# Designing a nanobody against a DUF3219 protein

The target is a DUF3219 domain-containing protein from Bacillales.

Target sequence: MATHIYLDNTPIQVVQYKQESVDGLQKVSIDFEVTSEMYHDTAVLLYQGAFHVRVPEDDIAFYGTIVRYSTSLTNLYEQNQTALYSLELKEGDPNEA

Starting nanobody: DVQLVESGGGLVQPGGSLRLSCAASGFTFSKYSMGWFRQAPGKEREFIGAISAKRGIEYYADSEQGRFTISRDNSKNTLYLQMNSLRPEDTAVYYCAKDKDTYMPGPYEDDYDYWGQGTLVTVSS

The two are predicted to dock like this:
Amino acid sequence: MATHIYLDNTPIQVVQYKQESVDGLQKVSIDFEVTSEMYHDTAVLLYQGAFHVRVPEDDIAFYGTIVRYSTSLTNLYEQNQTALYSLELKEGDPNEA
Amino acid sequence: DVQLVESGGGLVQPGGSLRLSCAASGFTFSKYSMGWFRQAPGKEREFIGAISAKRGIEYYADSEQGRFTISRDNSKNTLYLQMNSLRPEDTAVYYCAKDKDTYMPGPYEDDYDYWGQGTLVTVSS
Repeated sequence: MATHIYLDNTPIQVVQYKQESVDGLQKVSIDFEVTSEMYHDTAVLLYQGAFHVRVPEDDIAFYGTIVRYSTSLTNLYEQNQTALYSLELKEGDPNEA
Repeated sequence: DVQLVESGGGLVQPGGSLRLSCAASGFTFSKYSMGWFRQAPGKEREFIGAISAKRGIEYYADSEQGRFTISRDNSKNTLYLQMNSLRPEDTAVYYCAKDKDTYMPGPYEDDYDYWGQGTLVTVSS
């Protein structure tokens, strides 16, 4: 099971990772932790919505978009808190404009 | 002046459907994520879900997945909440809210800086 993925050049350490191939397209589902200190920067990152996704441990690379997003409700406005984020990224058309 | 005005609330029987609207003005609607919250009598305000501006990515609280759908129409500056299979527990005042930032929406009240006055939904036989 992979422990790290990259969204563009940003490393994400994953708690859970799942890869699927659907109709020849990659789909990656991850859970990862976001702390109170990471909250704003994570929101800025994910807002891009599309990334060159790399999973070096599995030799996986594709251009993908976020198709599913959720978080635990731990209040990251409180100090020293950690929430669990869940993302699904699905391989998409590299000619996005 | 930022203004959010919810409408579409009312009395509905269990199993019924309602579509709520939130008319927005005073800001560039298409640049901001928007959220829906509700408050039942005697309870704290509860996050329902949100939708991002850039790609329209939908985010729902776990307890409401599958019955509620958030959408937006940027040409009409309007946010929507479609509620199906309504239950008596869905009785609440429903509020729309504008995210402070132009980034991915979150579930916290502190993510939002402007709120509507609310629209009452009553689910009762």

Numbering is sequential along each chain and follows no antibody scheme. The site on the target combines a helix running from Tyr39 to Gln48, a strand bearing Ile66 and Tyr69 to Thr71, and the loop that continues to Tyr77. The binder meets it with two loops, CDR2 and CDR3. All structures and binding effects here are predictions, not measurements.

Each candidate makes substitutions in the baseline, the best binder so far, and is compared with it.

## 1. Ile57 to Pro, Thr102 to Gly and Met104 to Tyr

In CDR2, Ile57 rests against the target's Ile66. In CDR3, the Thr102 backbone hydrogen-bonds to target Tyr47, and Met104 lies among target Ala43, Leu46, Tyr47 and Tyr69. Our calculations indicate that these substitutions strongly disfavor complex formation. No reliable pose emerges. Proline restricts a backbone, glycine loosens it and tyrosine adds bulk, so any of the three could contribute.

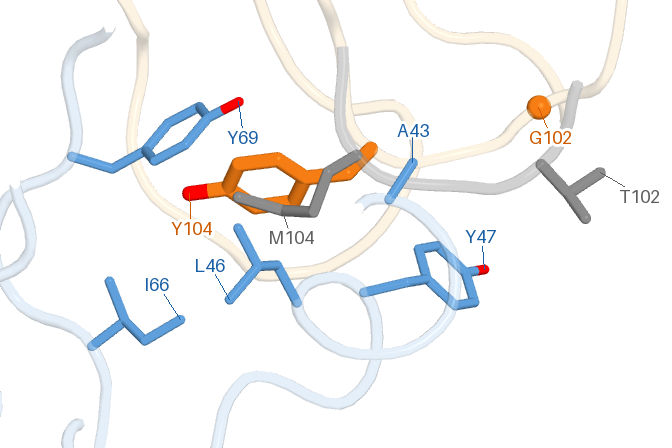
Binder Met104 to Tyr and Thr102 to Gly near target Ala43, Leu46, Tyr47 and Tyr69, with old side chains gray, new ones orange and target residues blue. Here and below, any dashes link polar atoms that lie close in one sampled model; some don't hold up in repeat predictions, and the text doesn't count them.

## 2. Lys54 to Trp

Lys54 in CDR2 leans on the target's Tyr47 and hydrogen-bonds to it through its own backbone. Tryptophan here: a predicted worse binder. The indole still touches Tyr47, but the hydrogen bond is gone, perhaps because the larger side chain shifts the backbone.

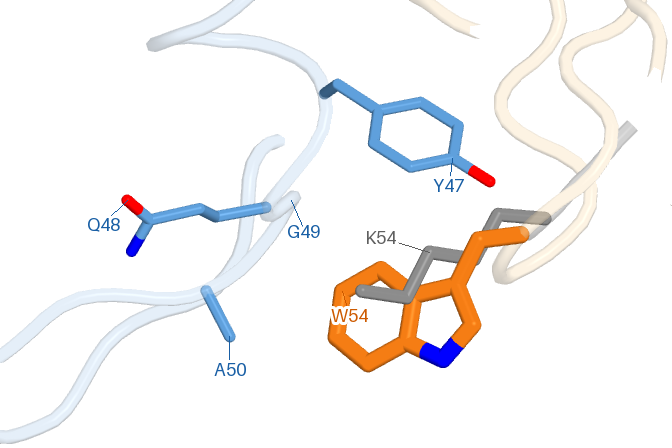
Binder Lys54 to Trp beside target Tyr47, Gln48, Gly49 and Ala50.

## 3. Tyr59 to Phe

Tyr59 in CDR2 covers the target's Tyr69, Ser70 and Thr71, and hydrogen-bonds to Thr71. The predicted effect of phenylalanine on binding is favorable, and this candidate becomes the baseline. The ring keeps all three neighbors without the hydrogen bond. A hydroxyl must shed water to enter an interface, and this one may not repay that cost.

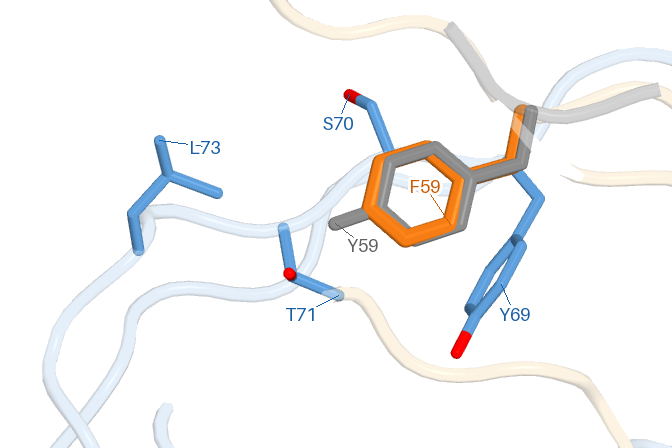
Binder Tyr59 to Phe beside target Tyr69, Ser70, Thr71 and Leu73.

## 4. Ser52 to Thr, Ala53 to Ser and Thr102 to Ile

Ser52 in CDR2 has no lasting contact with the target, while its neighbor Ala53 and CDR3's Thr102 only graze target Tyr47 in this baseline. Our calculations indicate that the combination favors complex formation, so all three substitutions are carried forward.

Thr52 now rests on Tyr47, Ser53 makes no stable contact, and Ile102 still only brushes Tyr47. The added methyl group at position 52 may improve packing, and branched side chains may steady the loops, but no single substitution can take the credit.

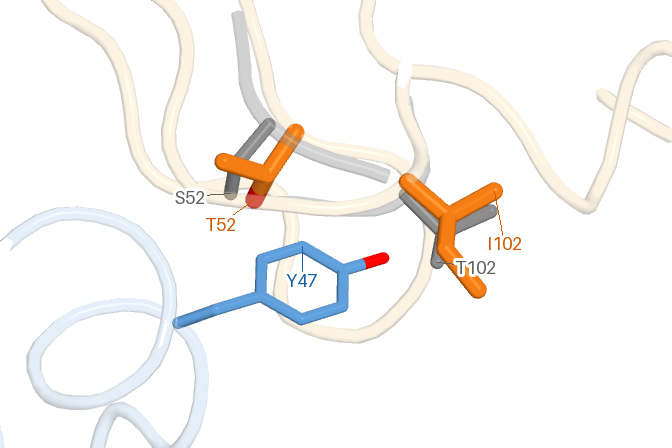
Binder Ser52 to Thr and Thr102 to Ile around target Tyr47.

## 5. Phe59 to Ser, Ile102 to Thr and Tyr103 to Phe

Phe59 covers the target strand from Tyr69 to Thr71, Ile102 grazes target Tyr47, and Tyr103 in CDR3 lies along target His40, Ala43 and Val44. The three substitutions together: a far worse binder, by prediction.

Phe103 keeps those helix contacts and Thr102 settles against Tyr47. Ser59 touches Tyr69 and bonds to its backbone but gives up Ser70 and Thr71. The baseline's salt bridge between binder Arg55 and target Asp93 also disappears. Losing the ring at position 59 is a plausible cause, though it is not isolated here.

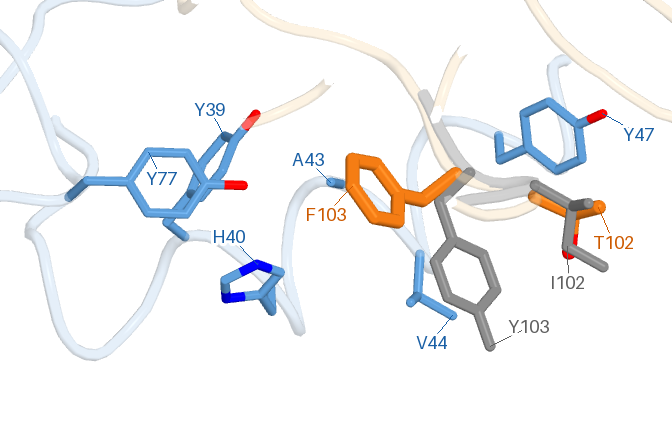
Binder Tyr103 to Phe and Ile102 to Thr beside target His40, Ala43, Val44 and Tyr47.

## 6. Asp110 to Gly

Asp110 in CDR3 sits against the target's Tyr77 and hydrogen-bonds to it through the binder backbone. The computed effect of glycine on binding is unfavorable. The hydrogen bond survives but the packing does not, which suggests that the side chain contributes. Glycine may also make the loop costlier to order.

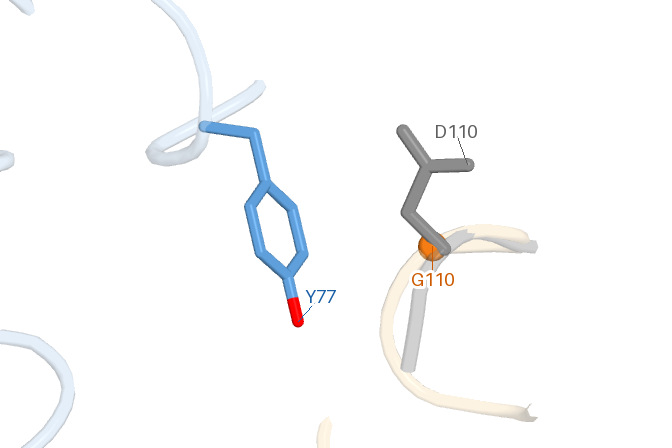
Binder Asp110 to Gly beside target Tyr77.

## 7. Met104 to Tyr

Met104 nestles among the target's Ala43, Leu46, Tyr47 and Tyr69, and shares a backbone-to-backbone hydrogen bond with Ala43. Our calculations indicate that tyrosine strongly disfavors complex formation. The ring reaches target Ile66 but leaves Ala43. Meanwhile binder Ile57 loses Ile66, and binder Arg55 loses its links to target Gln48 and Asp93. A rigid ring probably fits this hydrophobic patch less well than flexible methionine and displaces CDR2.

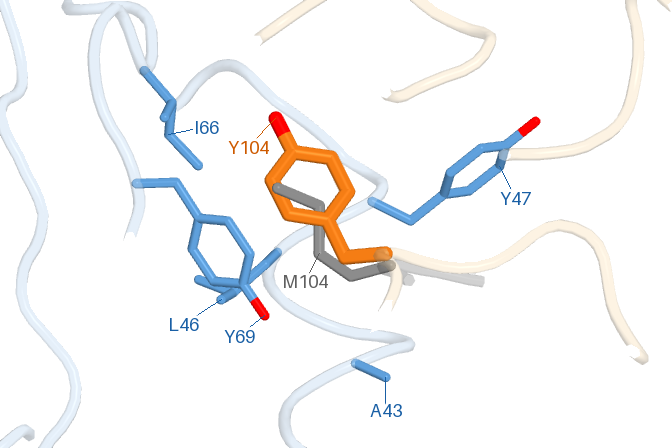
Binder Met104 to Tyr among target Ala43, Leu46, Tyr47, Ile66 and Tyr69.

## 8. Met104 to Phe

The same methionine, lodged between the target's helix and Tyr69, now becomes a ring without a hydroxyl. Phenylalanine here: a predicted far worse binder. It keeps methionine's contacts and adds target Ile66, although binder Arg55 loses its salt bridge. The contacts alone do not explain so large a drop. Since both rings fare badly, the likely problem is shape more than polarity.

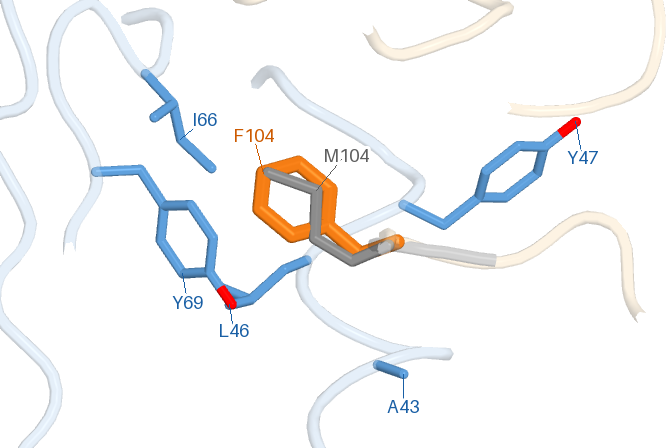
Binder Met104 to Phe among target Ala43, Leu46, Tyr47, Ile66 and Tyr69.

## 9. Ile102 to Val, Tyr103 to Leu and Tyr108 to Asp

In CDR3, Ile102 grazes target Tyr47 and Tyr103 lies on target His40, Ala43 and Val44. Tyr108 contacts target Tyr39 and the loop from Thr74 to Tyr77, bonding to the Thr74 backbone. The predicted effect of the combination on binding is highly unfavorable. The binder cannot be placed with confidence, so no new contacts can be read. Removing two rings while adding a charge may be too disruptive, but the effects cannot be separated.

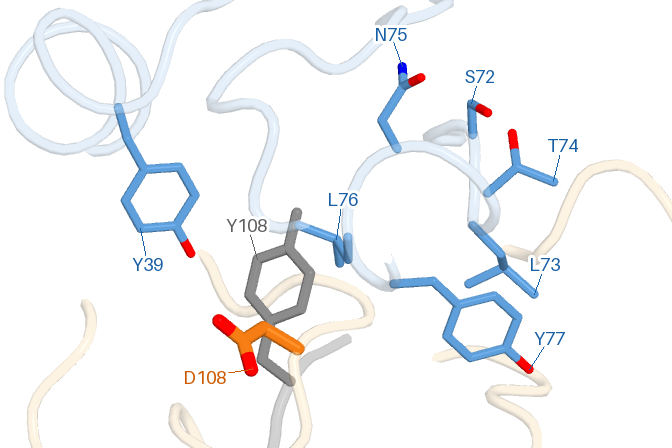
Binder Tyr108 to Asp beside target Tyr39 and Ser72 through Tyr77.

## 10. Arg55 to Tyr

Arg55 in CDR2 bonds to the backbone of target Gln48, touches target Gly49 and forms the salt bridge with target Asp93. Our calculations indicate that tyrosine disfavors complex formation. It lies against target Gly49, Ala50 and Pro94 but makes neither polar interaction. The extra packing apparently cannot replace them.

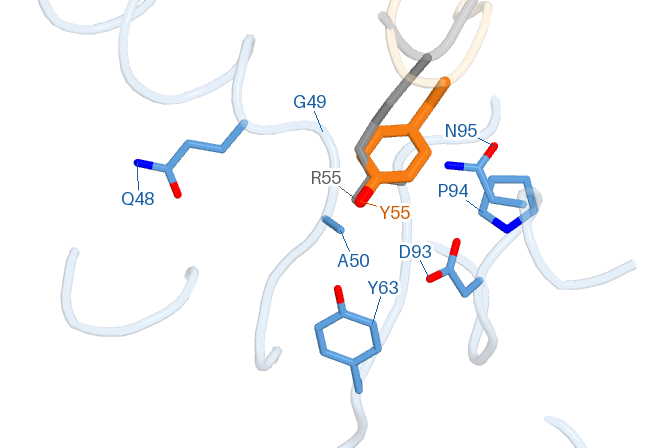
Binder Arg55 to Tyr near target Gln48, Gly49, Ala50, Asp93 and Pro94.

## 11. Tyr108 to Val

Tyr108 spreads across the target's Tyr39 and Thr74 to Tyr77, with a hydrogen bond to the Thr74 backbone. Valine here: a predicted better binder, and the new baseline.

Val108 touches only target Asn75. Binder Asp110 trades its contacts with target Tyr77 for a hydrogen bond to Asn75, binder Tyr103 gains target Tyr47, and binder Met104 loses its backbone bond to target Ala43. These exchanges do not clearly explain the gain. Possibly a compact side chain lets CDR3 settle with less strain.

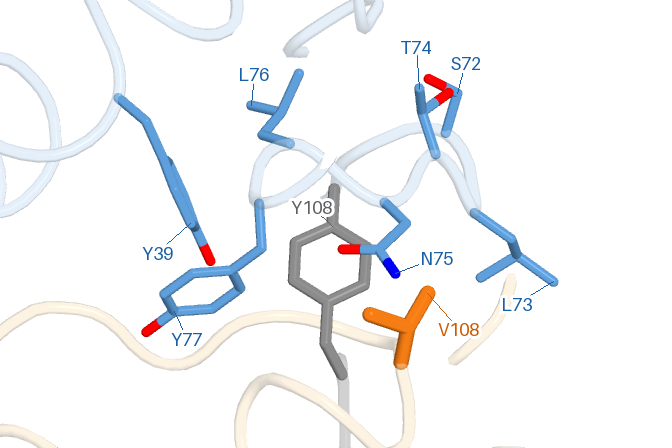
Binder Tyr108 to Val beside target Tyr39 and Ser72 through Tyr77.

## 12. Arg55 to Gly, Phe59 to Tyr and Met104 to Phe

Arg55 engages target Gln48, Gly49 and Asp93, Phe59 covers the target strand, and Met104 sits between strand and helix. The computed effect of these substitutions on binding is highly unfavorable. No dependable pose is found. Tyrosine at 59 and phenylalanine at 104 each compare poorly in earlier single substitutions, and glycine removes the charged side chain, so the penalties may accumulate.

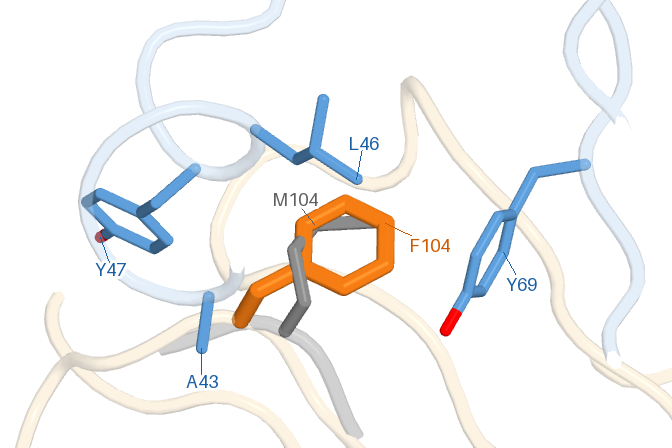
Binder Met104 to Phe among target Ala43, Leu46, Tyr47 and Tyr69.

## 13. Phe59 to Tyr, Ile102 to Thr and Val108 to Tyr

This candidate restores three starting residues. In the baseline, Phe59 covers target Tyr69 to Thr71, Ile102 grazes target Tyr47, and Val108 touches target Asn75. Our calculations indicate that the reversal strongly disfavors complex formation.

All three restored residues hydrogen-bond to the target, and binder Glu58 and Tyr60 pair with the backbone of target Tyr69. However, the binder loses Thr52's packing, Arg55's salt bridge and Asp110's bond to Asn75. The new hydrogen bonds may come at the price of a poorer overall fit.

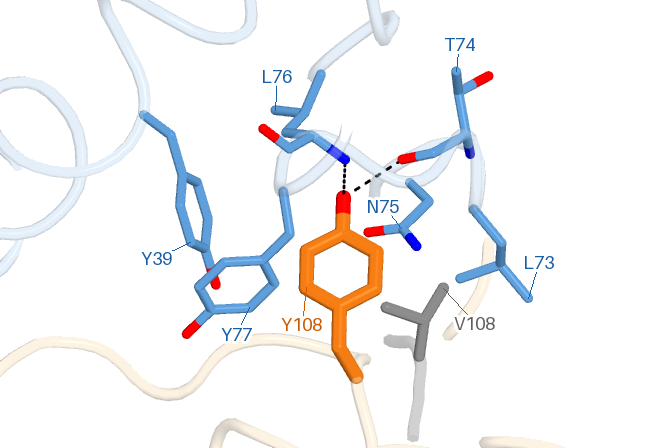
Binder Val108 to Tyr beside target Tyr39 and Leu73 through Tyr77.

## 14. Phe59 to Trp

Phe59 lies over the target's Tyr69, Ser70 and Thr71. Tryptophan here: a far worse binder in the model. The indole keeps those neighbors, but binder Thr52 leaves target Tyr47, and binder Arg55 releases target Gln48 and Asp93. The larger ring probably pushes the rest of CDR2 out of position.

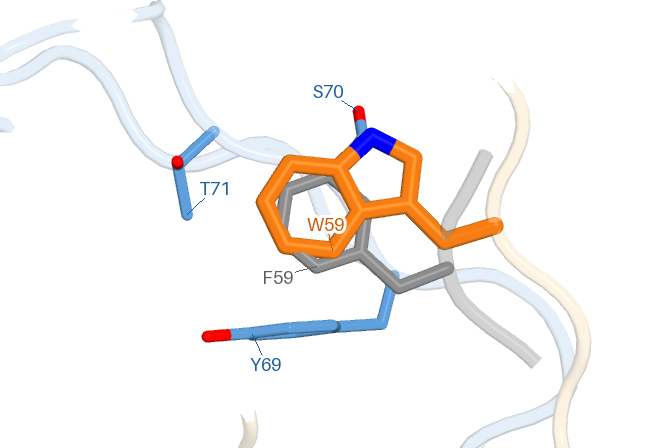
Binder Phe59 to Trp against target Tyr69, Ser70 and Thr71.

## 15. Phe59 to Asn

The ring spanning target Tyr69 to Thr71 now becomes a small amide. The predicted effect on binding is highly unfavorable. Asn59 reaches only Tyr69, and binder Arg55 loses its salt bridge. New contacts elsewhere, including the binder's framework Phe47 on target Leu73, do not compensate. Asparagine seems too small and polar to cover this strand.

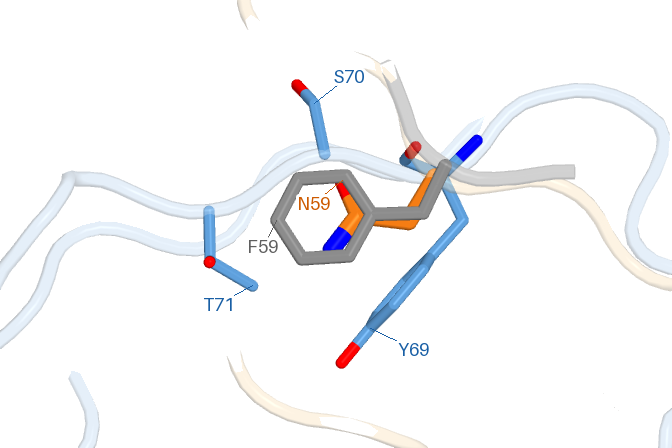
Binder Phe59 to Asn against target Tyr69, Ser70 and Thr71.

## 16. Met104 to Tyr alongside Val108

This substitution recurs on the baseline carrying Val108, where Met104 still contacts target Ala43, Leu46, Tyr47 and Tyr69. Our calculations indicate that it strongly disfavors complex formation. No trustworthy pose results. Shrinking position 108 apparently does not make room for a ring at 104.

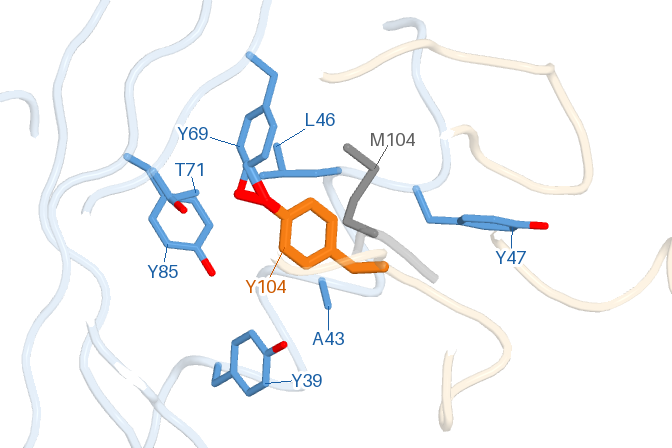
Binder Met104 to Tyr near target Tyr39, Ala43, Leu46, Tyr47 and Tyr69.

## 17. Phe59 to Tyr, Met104 to Tyr and Asp111 to Tyr

Phe59 covers the target strand, and Met104 bridges strand and helix. Asp111 in CDR3 hydrogen-bonds to target Tyr39 and rests on target Tyr77. Tyrosine at all three: a predicted far worse binder.

Tyr59 bonds to target Thr71, and Tyr111 to the backbone of target Thr74 and Leu76. Yet Tyr104 loses target Ala43 and Leu46, while CDR2 gives up contacts with target Tyr47, Gln48 and Gly49. Position 104 could explain much of the drop, leaving the effect of Tyr111 unknown.

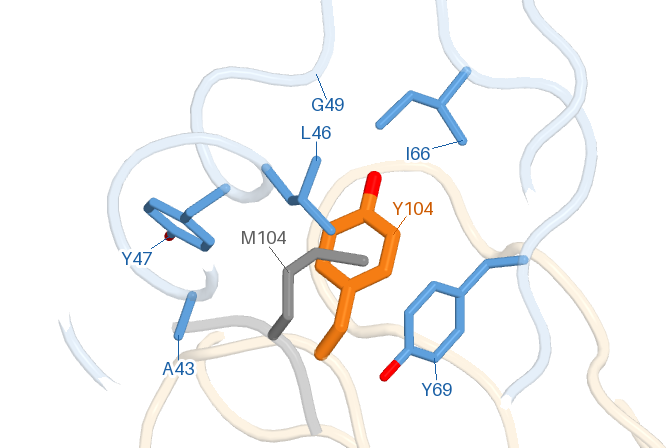
Binder Met104 to Tyr near target Ala43, Leu46, Tyr47, Ile66 and Tyr69.

## 18. Arg55 to Lys

Arg55 contacts the target's Gly49, Gln48 backbone and Asp93, and lysine carries the same charge. The computed effect of the substitution on binding is unfavorable. Lys55 retains only Gly49. Charge alone seems insufficient, probably because arginine's longer reach and broad guanidinium group let it serve both polar partners.

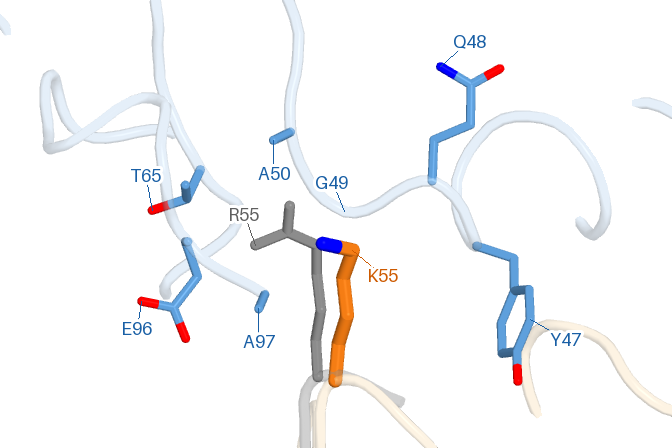
Binder Arg55 to Lys near target Tyr47, Gln48, Gly49 and Ala50.

## What this target wants from a binder

The best design is candidate 11, which is predicted to bind far better than the starting nanobody. It carries Ser52 to Thr, Ala53 to Ser, Tyr59 to Phe, Thr102 to Ile and Tyr108 to Val, and its interface is modelled with confidence.

Final sequence: DVQLVESGGGLVQPGGSLRLSCAASGFTFSKYSMGWFRQAPGKEREFIGAITSKRGIEFYADSEQGRFTISRDNSKNTLYLQMNSLRPEDTAVYYCAKDKDIYMPGPVEDDYDYWGQGTLVTVSS

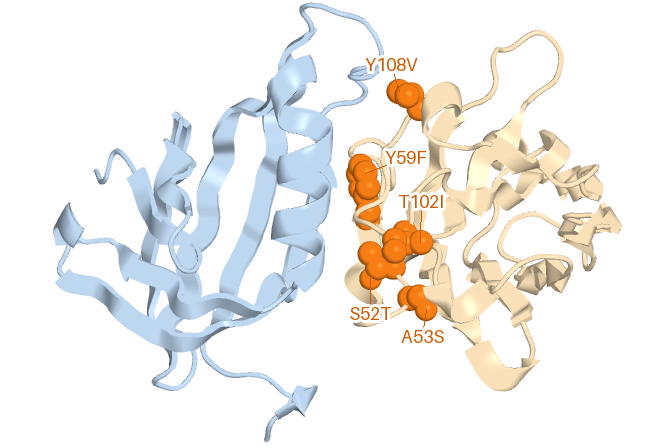
The final complex, with the target pale blue, the binder pale orange and the side chains that differ from the start as orange spheres.

The predictions favor a hydrophobic center with closely matched shapes. At binder position 104, they prefer flexible methionine against target Ala43, Leu46, Tyr47 and Tyr69. At position 59, they prefer phenylalanine over the target strand from Tyr69 to Thr71. Around these, binder Tyr103 lines the helix, while binder Thr52, Ile57 and Pro107 meet target Tyr47, Ile66 and Leu73 respectively, although none of these four is tested alone.

At the edges, the predictions favor arginine at 55 to engage target Gln48 and Asp93, compact valine over tyrosine at 108, and aspartate over glycine at 110, the last two both beside target Asn75. Binder Asp111 adds a hydrogen bond to target Tyr39.

They argue against tyrosine or phenylalanine at 104, a larger or more polar residue at 59, tryptophan at 54, and lysine or tyrosine at 55. Extra contacts are an unreliable guide on this surface, so the predictions favor side chains that fit without dislodging their neighbors.